User: Here are the two sequences to work from.
Target, a bacterial rhodanese-related sulfurtransferase: MENTGSILKRLQDWYVSRCNDDWEHTYGVFITNIDNPGWSLKVELKDTPLYELAFKEIKIQRSEENDWIICKVEEGNFQGYAGPNNLEELLSIFLDWAEENDR
Starting binder, a nanobody: QVQLVESGGGLVQPRGSLRLSCAASGFTDSIVQMSWYRQAPGKEREMVSTIIISFGKTNYSDSVKGRFTISRDNAKNTVYLHMNSLKPEDTAVYYCNAYTPNSRPWGQGTQVTVSS

In silico complex, binder last:
């Protein structure tokens, strides 16, 4: 069943779905800032169904200077970066991809 | 690991110009952002300029805005800081920093001295 809850609940649910007494002791989800300004999201994918799946790189630059998003999968990680007001959209991009491919 | 090598520092007269280079090597470039920081004696390290590598989006501290320009050459994995209208207050060691998914390495720094 598709999860349409809040972004926080969807992220929590994905993390819980990866917890198997093994993955969560080695890998995880990392959110921090970059000083451009912006956000960084790293999700480690090894030993998940997403590992080695293709992801079409997303590069979005909108009219406002700080309104941008970059997402790619590289080195076994989902790697997202975004301008300061785009954290929710960044997370939704990961979650949409993860939920579509977690079956 | 990514290695960062700064170059181009030196002694320059007030109102002069200088171009710093920061060459990244040892990695294949998941470099997301490169930045210049500086530290004068007795002061904290402060941000000077940043650039998002894939878009070329820049940011500058207020103290250098209008005088300094950050630029990139992605083919050489190098960023530059073109410094114009230099003032004695710009005297510092200038450091290059990179943000990658796996690391935030720093260079060793290059001295810039502005004196009459």
Where does the binder sit, and what holds it there?

Advisor: Numbering runs sequentially along each chain. The structures and the outcomes of all the trials are computed, not measured: every effect on binding discussed here is a computational prediction, not an experimental result. The modelled site joins strand residues, among them I34, K42, K59, I60, W68, I70 and Y81, to loop residues D35, N36, E65, N66 and E75. It therefore offers a greasy, partly aromatic surface with charged and polar groups around it. On the binder, F55 in CDR2 packs on the target's K59, I60, Q61, W68 and I70, while I52 packs on N36 and W68. K57 bonds with N36 and N66. In CDR1, Q33 bonds to the backbone of N36, and in CDR3, Y99 packs on I34 and Y81.

User: Trial 1 makes S30V in CDR1, F55Y in CDR2 and Y99K in CDR3. What happens?

Advisor: The trio ranks far worse, so the parent sequence stays as it is. The model finds no trustworthy placement, so there are no new contacts to read. Before the change, S30 only grazes the target's K72 and E74, but F55 and Y99 both pack firmly on the target. A plausible factor is that lysine at 99 lacks the aromatic ring that rests on I34 and Y81. The trial can't separate the three.

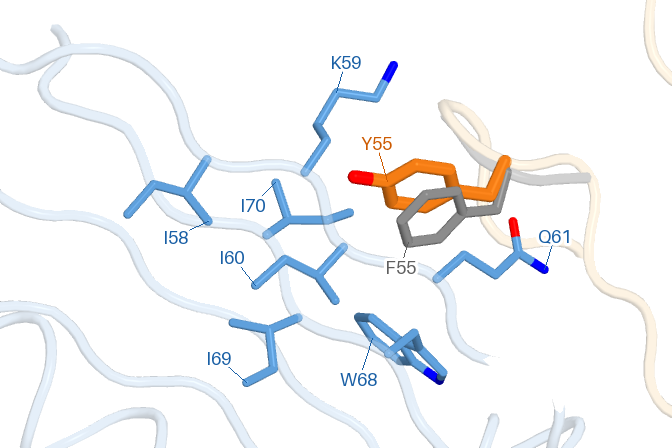
F55Y, with the variant laid onto the earlier pose: old side chain gray, new one orange, and target residues I58, K59, I60, Q61, W68, I69 and I70 blue. These views use one predicted model apiece and draw its polar contacts as dashes; the description keeps to bonds found in a majority of the models.

User: Trial 2 tries S30D, I52V and N59V, the last two in CDR2. Does trimming I52 matter?

Advisor: Together they are predicted to be strongly damaging, and the parent sequence is kept. Again no reliable pose emerges. I52 packs on the target's N36 and W68, whereas S30 and N59 make only marginal contact. Valine is smaller than isoleucine and may fill that spot less well, but the other two substitutions could share the blame.

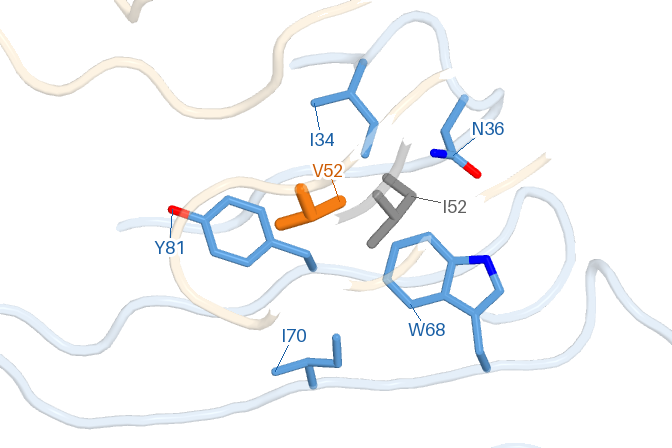
I52V beside target residues I34, N36, W68, I70 and Y81.

User: Trial 3 combines S30Y with two CDR3 substitutions, Y99W and N102D. How does that fare?

Advisor: It ranks worse, though less severely than the earlier two, and is not carried forward. Y30 gains a hydrogen bond and packing with the target's E75. W99 packs on T32, I34, S40 and Y81 but loses Y99's hydrogen bond to S40. N102 had bonded to E75; D102 has no steady partner in this pose, which is a likely part of the cost.

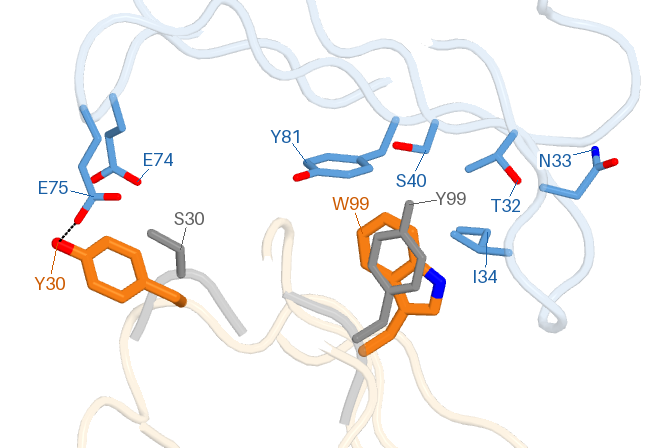
Y99W and S30Y near target residues T32, N33, I34, S40, E74, E75 and Y81.

User: Trial 4 places two tyrosines in CDR2: I52Y and K57Y. Is more aromatic surface useful?

Advisor: The pair is computed to be highly unfavorable, so the parent sequence remains. No dependable pose is found. K57 had bonded with N36 and N66 and packed on N36, E65 and N66 of the target. Tyrosine has no positive charge to set beside acidic E65, a probable loss, although I52Y may also contribute.

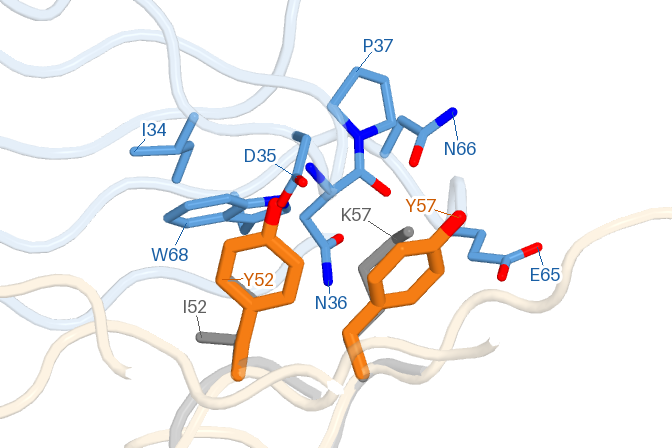
K57Y and I52Y, with the variant laid onto the earlier pose, near target residues I34, D35, N36, P37, E65, N66 and W68.

User: Trial 5 pairs S30G with I52T. What is the result?

Advisor: It ranks far worse and is dropped, again without a pose worth trusting. S30 had little contact to lose, while I52 packed on the target's N36 and W68. Threonine is smaller and more polar than isoleucine, which probably suits the face of W68 less well. The pairing leaves that unproven.

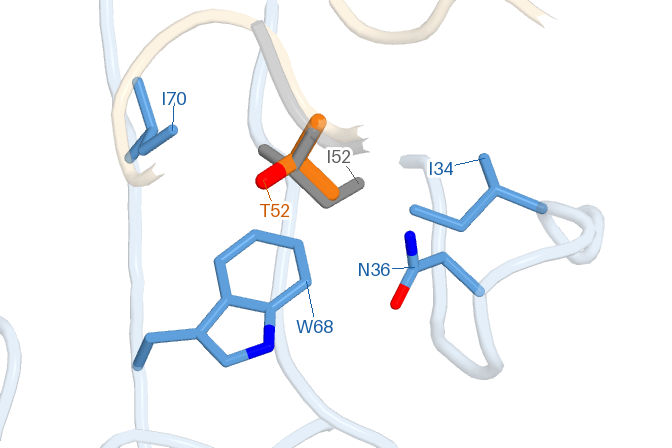
I52T near target residues I34, N36, W68 and I70.

User: Trial 6 swaps in two acids, Q33E in CDR1 and N102D in CDR3. With D35 and E75 on the target, what do they do?

Advisor: They rank better, and both enter the parent sequence. Q33 had bonded to the backbone of the target's N36; E33 bonds to the backbones of D35 and N36 and packs on both, despite the like charge of D35 nearby. D102 gives up the bond to E75 and forms a salt bridge with K42. That pairing of opposite charges probably helps, but the two substitutions are not tested apart. Elsewhere, S35 and R104 gain contacts with D35.

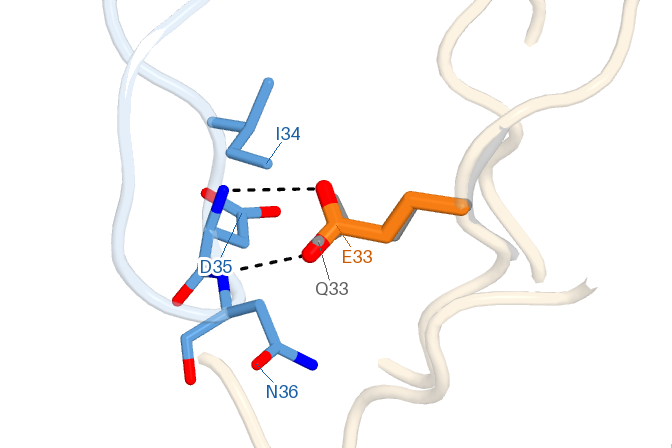
Q33E near target residues I34, D35 and N36.

User: Trial 7 makes V32A in CDR1 and T50H in CDR2. Can the new parent sequence absorb them?

Advisor: No, the pair is predicted to be severely damaging and is discarded. V32 had packed on the target's Y81, and T50 on D35 and N36; the variant has no confident placement. Alanine offers less greasy surface to Y81, and that may contribute, but histidine at 50 is an equally open suspect.

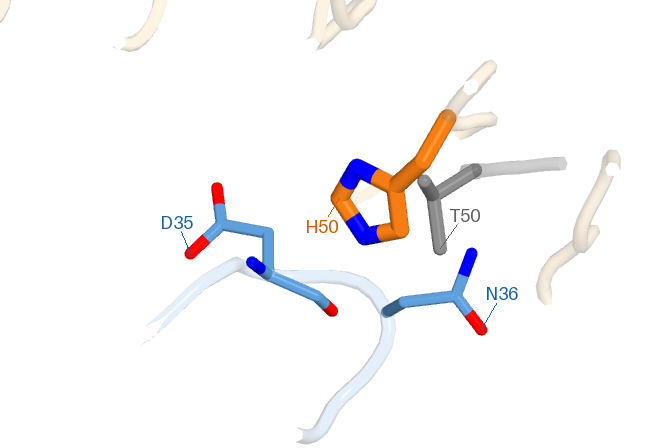
T50H near target residues D35 and N36.

User: Trial 8 changes two phenylalanines: F27N in CDR1 and F55M in CDR2. What does losing both rings do?

Advisor: This combination is computed to be favorable, so N27 and M55 are carried forward. M55 still packs on the target's K59, Q61, W68 and I70, losing only I60, while N27 merely grazes E75. The backbone of S54 now bonds to K59, and K57 trades contacts with N36 for packing on W68 and a bond to the backbone of E65. Methionine is also greasy, which may be why the patch stays covered. The contacts don't show which substitution brings the gain.

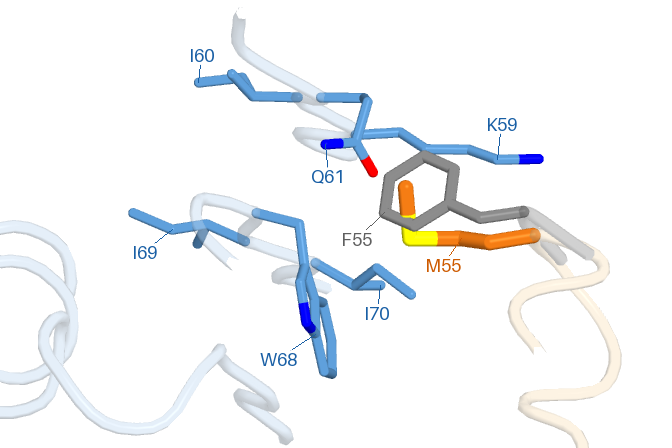
F55M near target residues K59, I60, Q61, W68, I69 and I70.

User: Trial 9 returns position 33 to glutamine, E33Q, and adds P101G in CDR3. Is the acid needed?

Advisor: The pair ranks far worse, and the parent sequence keeps E33 and P101. Q33 only skims the target's I34, D35 and N36, without E33's bonds to the backbones of D35 and N36. G101 loses both the packing on Q79 and the bond from its own backbone to K42. Glycine is more flexible than proline, so the loop may hold its place less well. Either position could account for the drop.

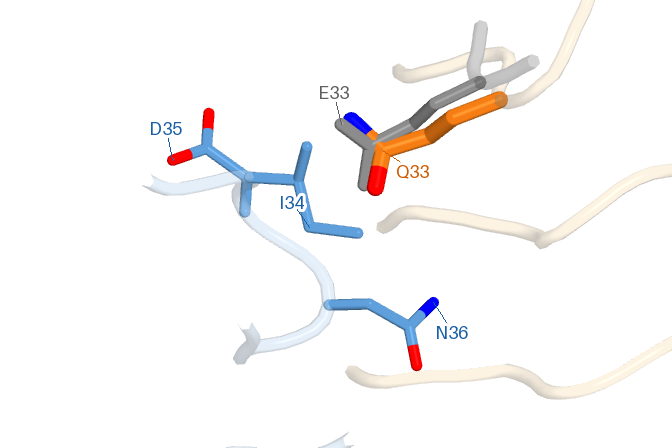
E33Q near target residues I34, D35 and N36.

User: Trial 10 puts longer polar groups into CDR2: I52H and S54Q. Any benefit?

Advisor: None is predicted; the pair ranks far worse and is rejected. I52's packing on the target's N36 and W68 and the S54 backbone bond to K59 have no reliable replacement, because the pose itself is uncertain. Histidine is more polar than isoleucine and probably a poorer match for the greasy surface, though S54Q is untested alone.

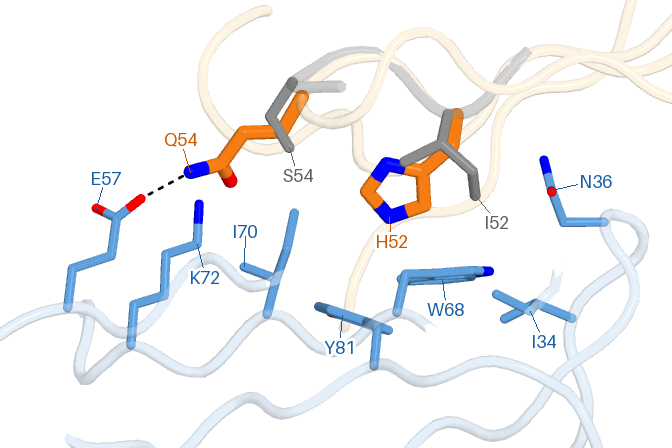
I52H and S54Q near target residues I34, N36, E57, W68, I70, K72 and Y81.

User: Trial 11 makes S54Y in CDR2, with Y99A and P101E in CDR3. What follows?

Advisor: The three are computed to be very unfavorable, and none is kept. Y99 had packed on the target's T32, I34 and S40 and bonded to S40, while P101 touched K42 and Q79. No confident pose remains. Alanine removes the whole ring at 99, a likely loss, but the trial does not isolate it.

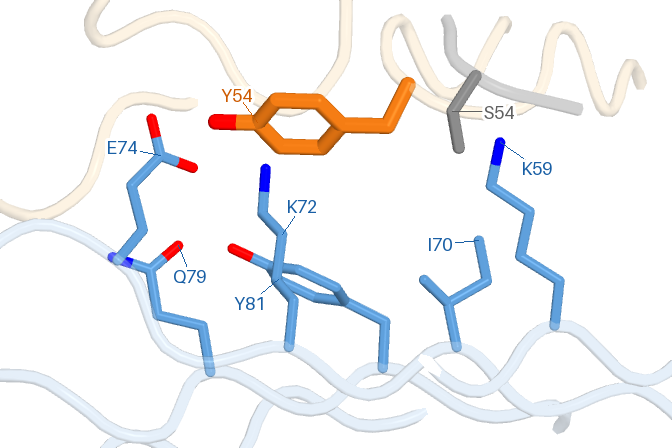
S54Y near target residues K59, I70, K72, E74, Q79 and Y81.

User: Trial 12 tries T50D and M55V, both in CDR2. Do they fit?

Advisor: They rank far worse, leaving the parent sequence unchanged. The binder shifts: V55 leaves the target's K59, Q61 and W68 for K72 and Y81, keeping only I70. D50 still bonds to N36 but sits near D35, where two negative charges would be expected to repel. Which substitution drives the shift is unclear.

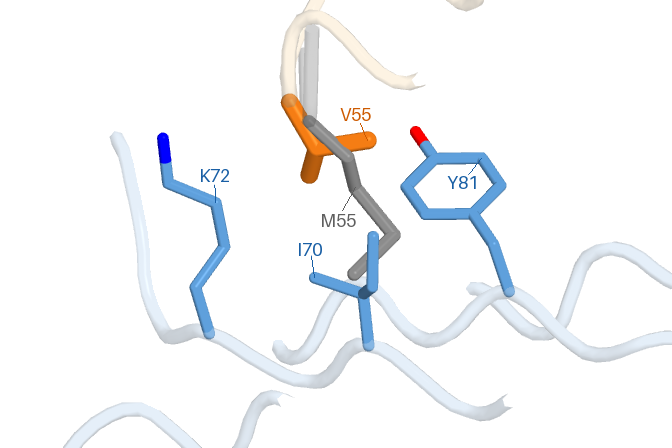
M55V, with the old binder laid onto the new pose, near target residues I70, K72 and Y81.

User: Trial 13 makes N27S in CDR1 and R104N at the end of CDR3. Are these edge positions forgiving?

Advisor: Not in this pairing: it ranks worse, by a more modest margin, and is not adopted. R104 had bonded to the backbone of the target's N33, and N104 has no steady contact. The shorter side chain probably falls short. N27 barely met E75, so its change removes little visible contact.

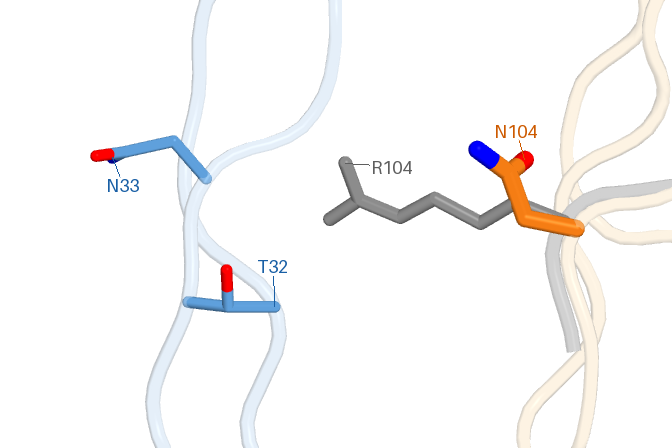
R104N near target residues T32 and N33.

User: Trial 14 makes S54V and M55F in CDR2, plus Y99F in CDR3. Does the extra greasy character pay?

Advisor: It is predicted to be advantageous, and all three substitutions join the parent sequence. F55 regains I60 while keeping K59, Q61, W68 and I70 of the target. V54 packs on K59 and I70. F99 gives up the bond to S40 but packs on T32, I34, S40 and Y81, and K57 again bonds with N36 and N66. More nonpolar surface against a greasy patch is a reasonable explanation, shared among the three.

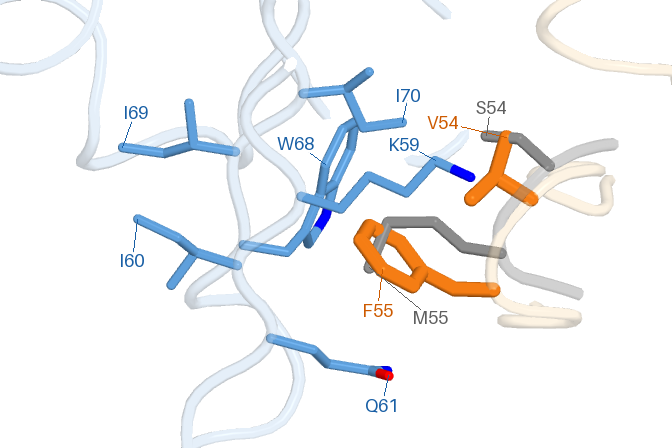
M55F and S54V near target residues K59, I60, Q61, W68, I69 and I70.

User: Trial 15 shortens the acid with E33D, enlarges CDR2 with V54W and makes P101G again. What now?

Advisor: The set ranks far worse, and the parent sequence stands. D33 only brushes the target's I34, losing the bonds to the backbones of D35 and N36; aspartate is one carbon shorter, so reach is a likely problem. W54 does pack on K59, I60 and I70, but F55 loses K59. G101 again lacks P101's contacts with K42 and Q79, so the blame is shared.

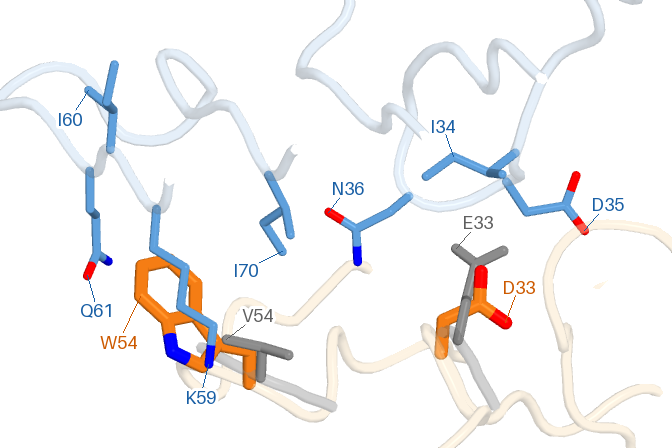
V54W and E33D near target residues I34, D35, N36, K59, I60, Q61 and I70.

User: Trial 16 makes F55Y and T58Y, both in CDR2. Does a hydroxyl on the ring help?

Advisor: The pair is predicted to be highly damaging and is not taken up. Y55 gains a bond to the target's Q61 but no longer packs on K59 or I60, and V54 also loses K59. Y58 grazes N36 and E65 just as T58 did. Suspicion therefore leans toward Y55, whose added polarity may suit the greasy patch poorly, without settling the matter.

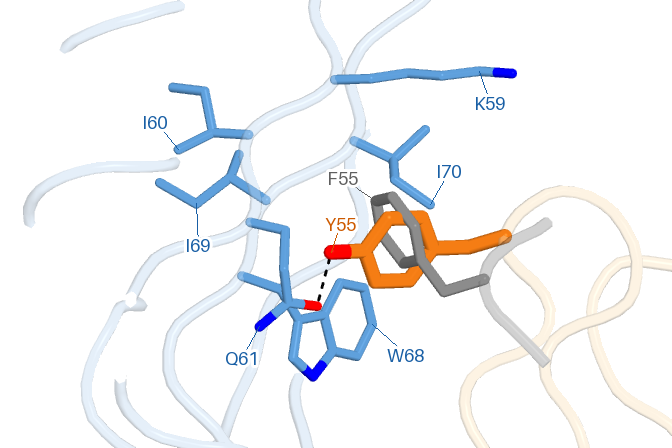
F55Y near target residues K59, I60, Q61, W68, I69 and I70.

User: Which sequence comes out on top?

Advisor: The parent sequence set in trial 14 is the overall best, and it ranks far better than the start. It carries F27N, Q33E, S54V, Y99F and N102D; position 55 is phenylalanine once more. Confidence in its modelled interface is moderate, and whether it really binds is unknown.
Final binder: QVQLVESGGGLVQPRGSLRLSCAASGNTDSIVEMSWYRQAPGKEREMVSTIIIVFGKTNYSDSVKGRFTISRDNAKNTVYLHMNSLKPEDTAVYYCNAFTPDSRPWGQGTQVTVSS

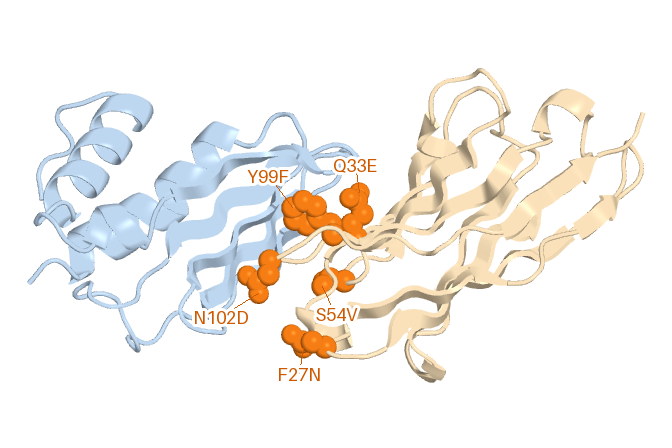
The whole final complex, with the target pale blue, the binder pale orange and the side chains that differ from the start shown as orange spheres.

User: So what does this target want from a binder?

Advisor: The predictions favor a greasy CDR2 centered on F55, set against the target's K59, I60, Q61, W68 and I70. Methionine also serves there in one improved combination, while tyrosine fails in two trials and valine in one, always with other changes. Keep I52: valine, threonine, tyrosine and histidine all appear in failed combinations. At 54, small, greasy valine belongs to the best design, whereas glutamine, tyrosine and tryptophan occur only in losing sets.

Around that core, polar contacts need the right reach and charge. The predictions favor glutamate at 33, bonding to the backbones of D35 and N36, over glutamine or the shorter aspartate, though P101G accompanied both of those losses. Keep K57 for N36, N66 and acidic E65, and T50 beside D35 and N36, where histidine and aspartate both sit in failed pairs.

In CDR3, position 99 favors an aromatic ring, with phenylalanine in the best design; lysine and alanine fare badly in company, and tryptophan's trial also loses. Keep P101, since glycine and glutamate appear only in failures. D102 looks useful when it pairs with K42, but it also appears in trial 3's losing set, without that partner. Most substitutions were tested in groups, so treat these as leads to test one at a time.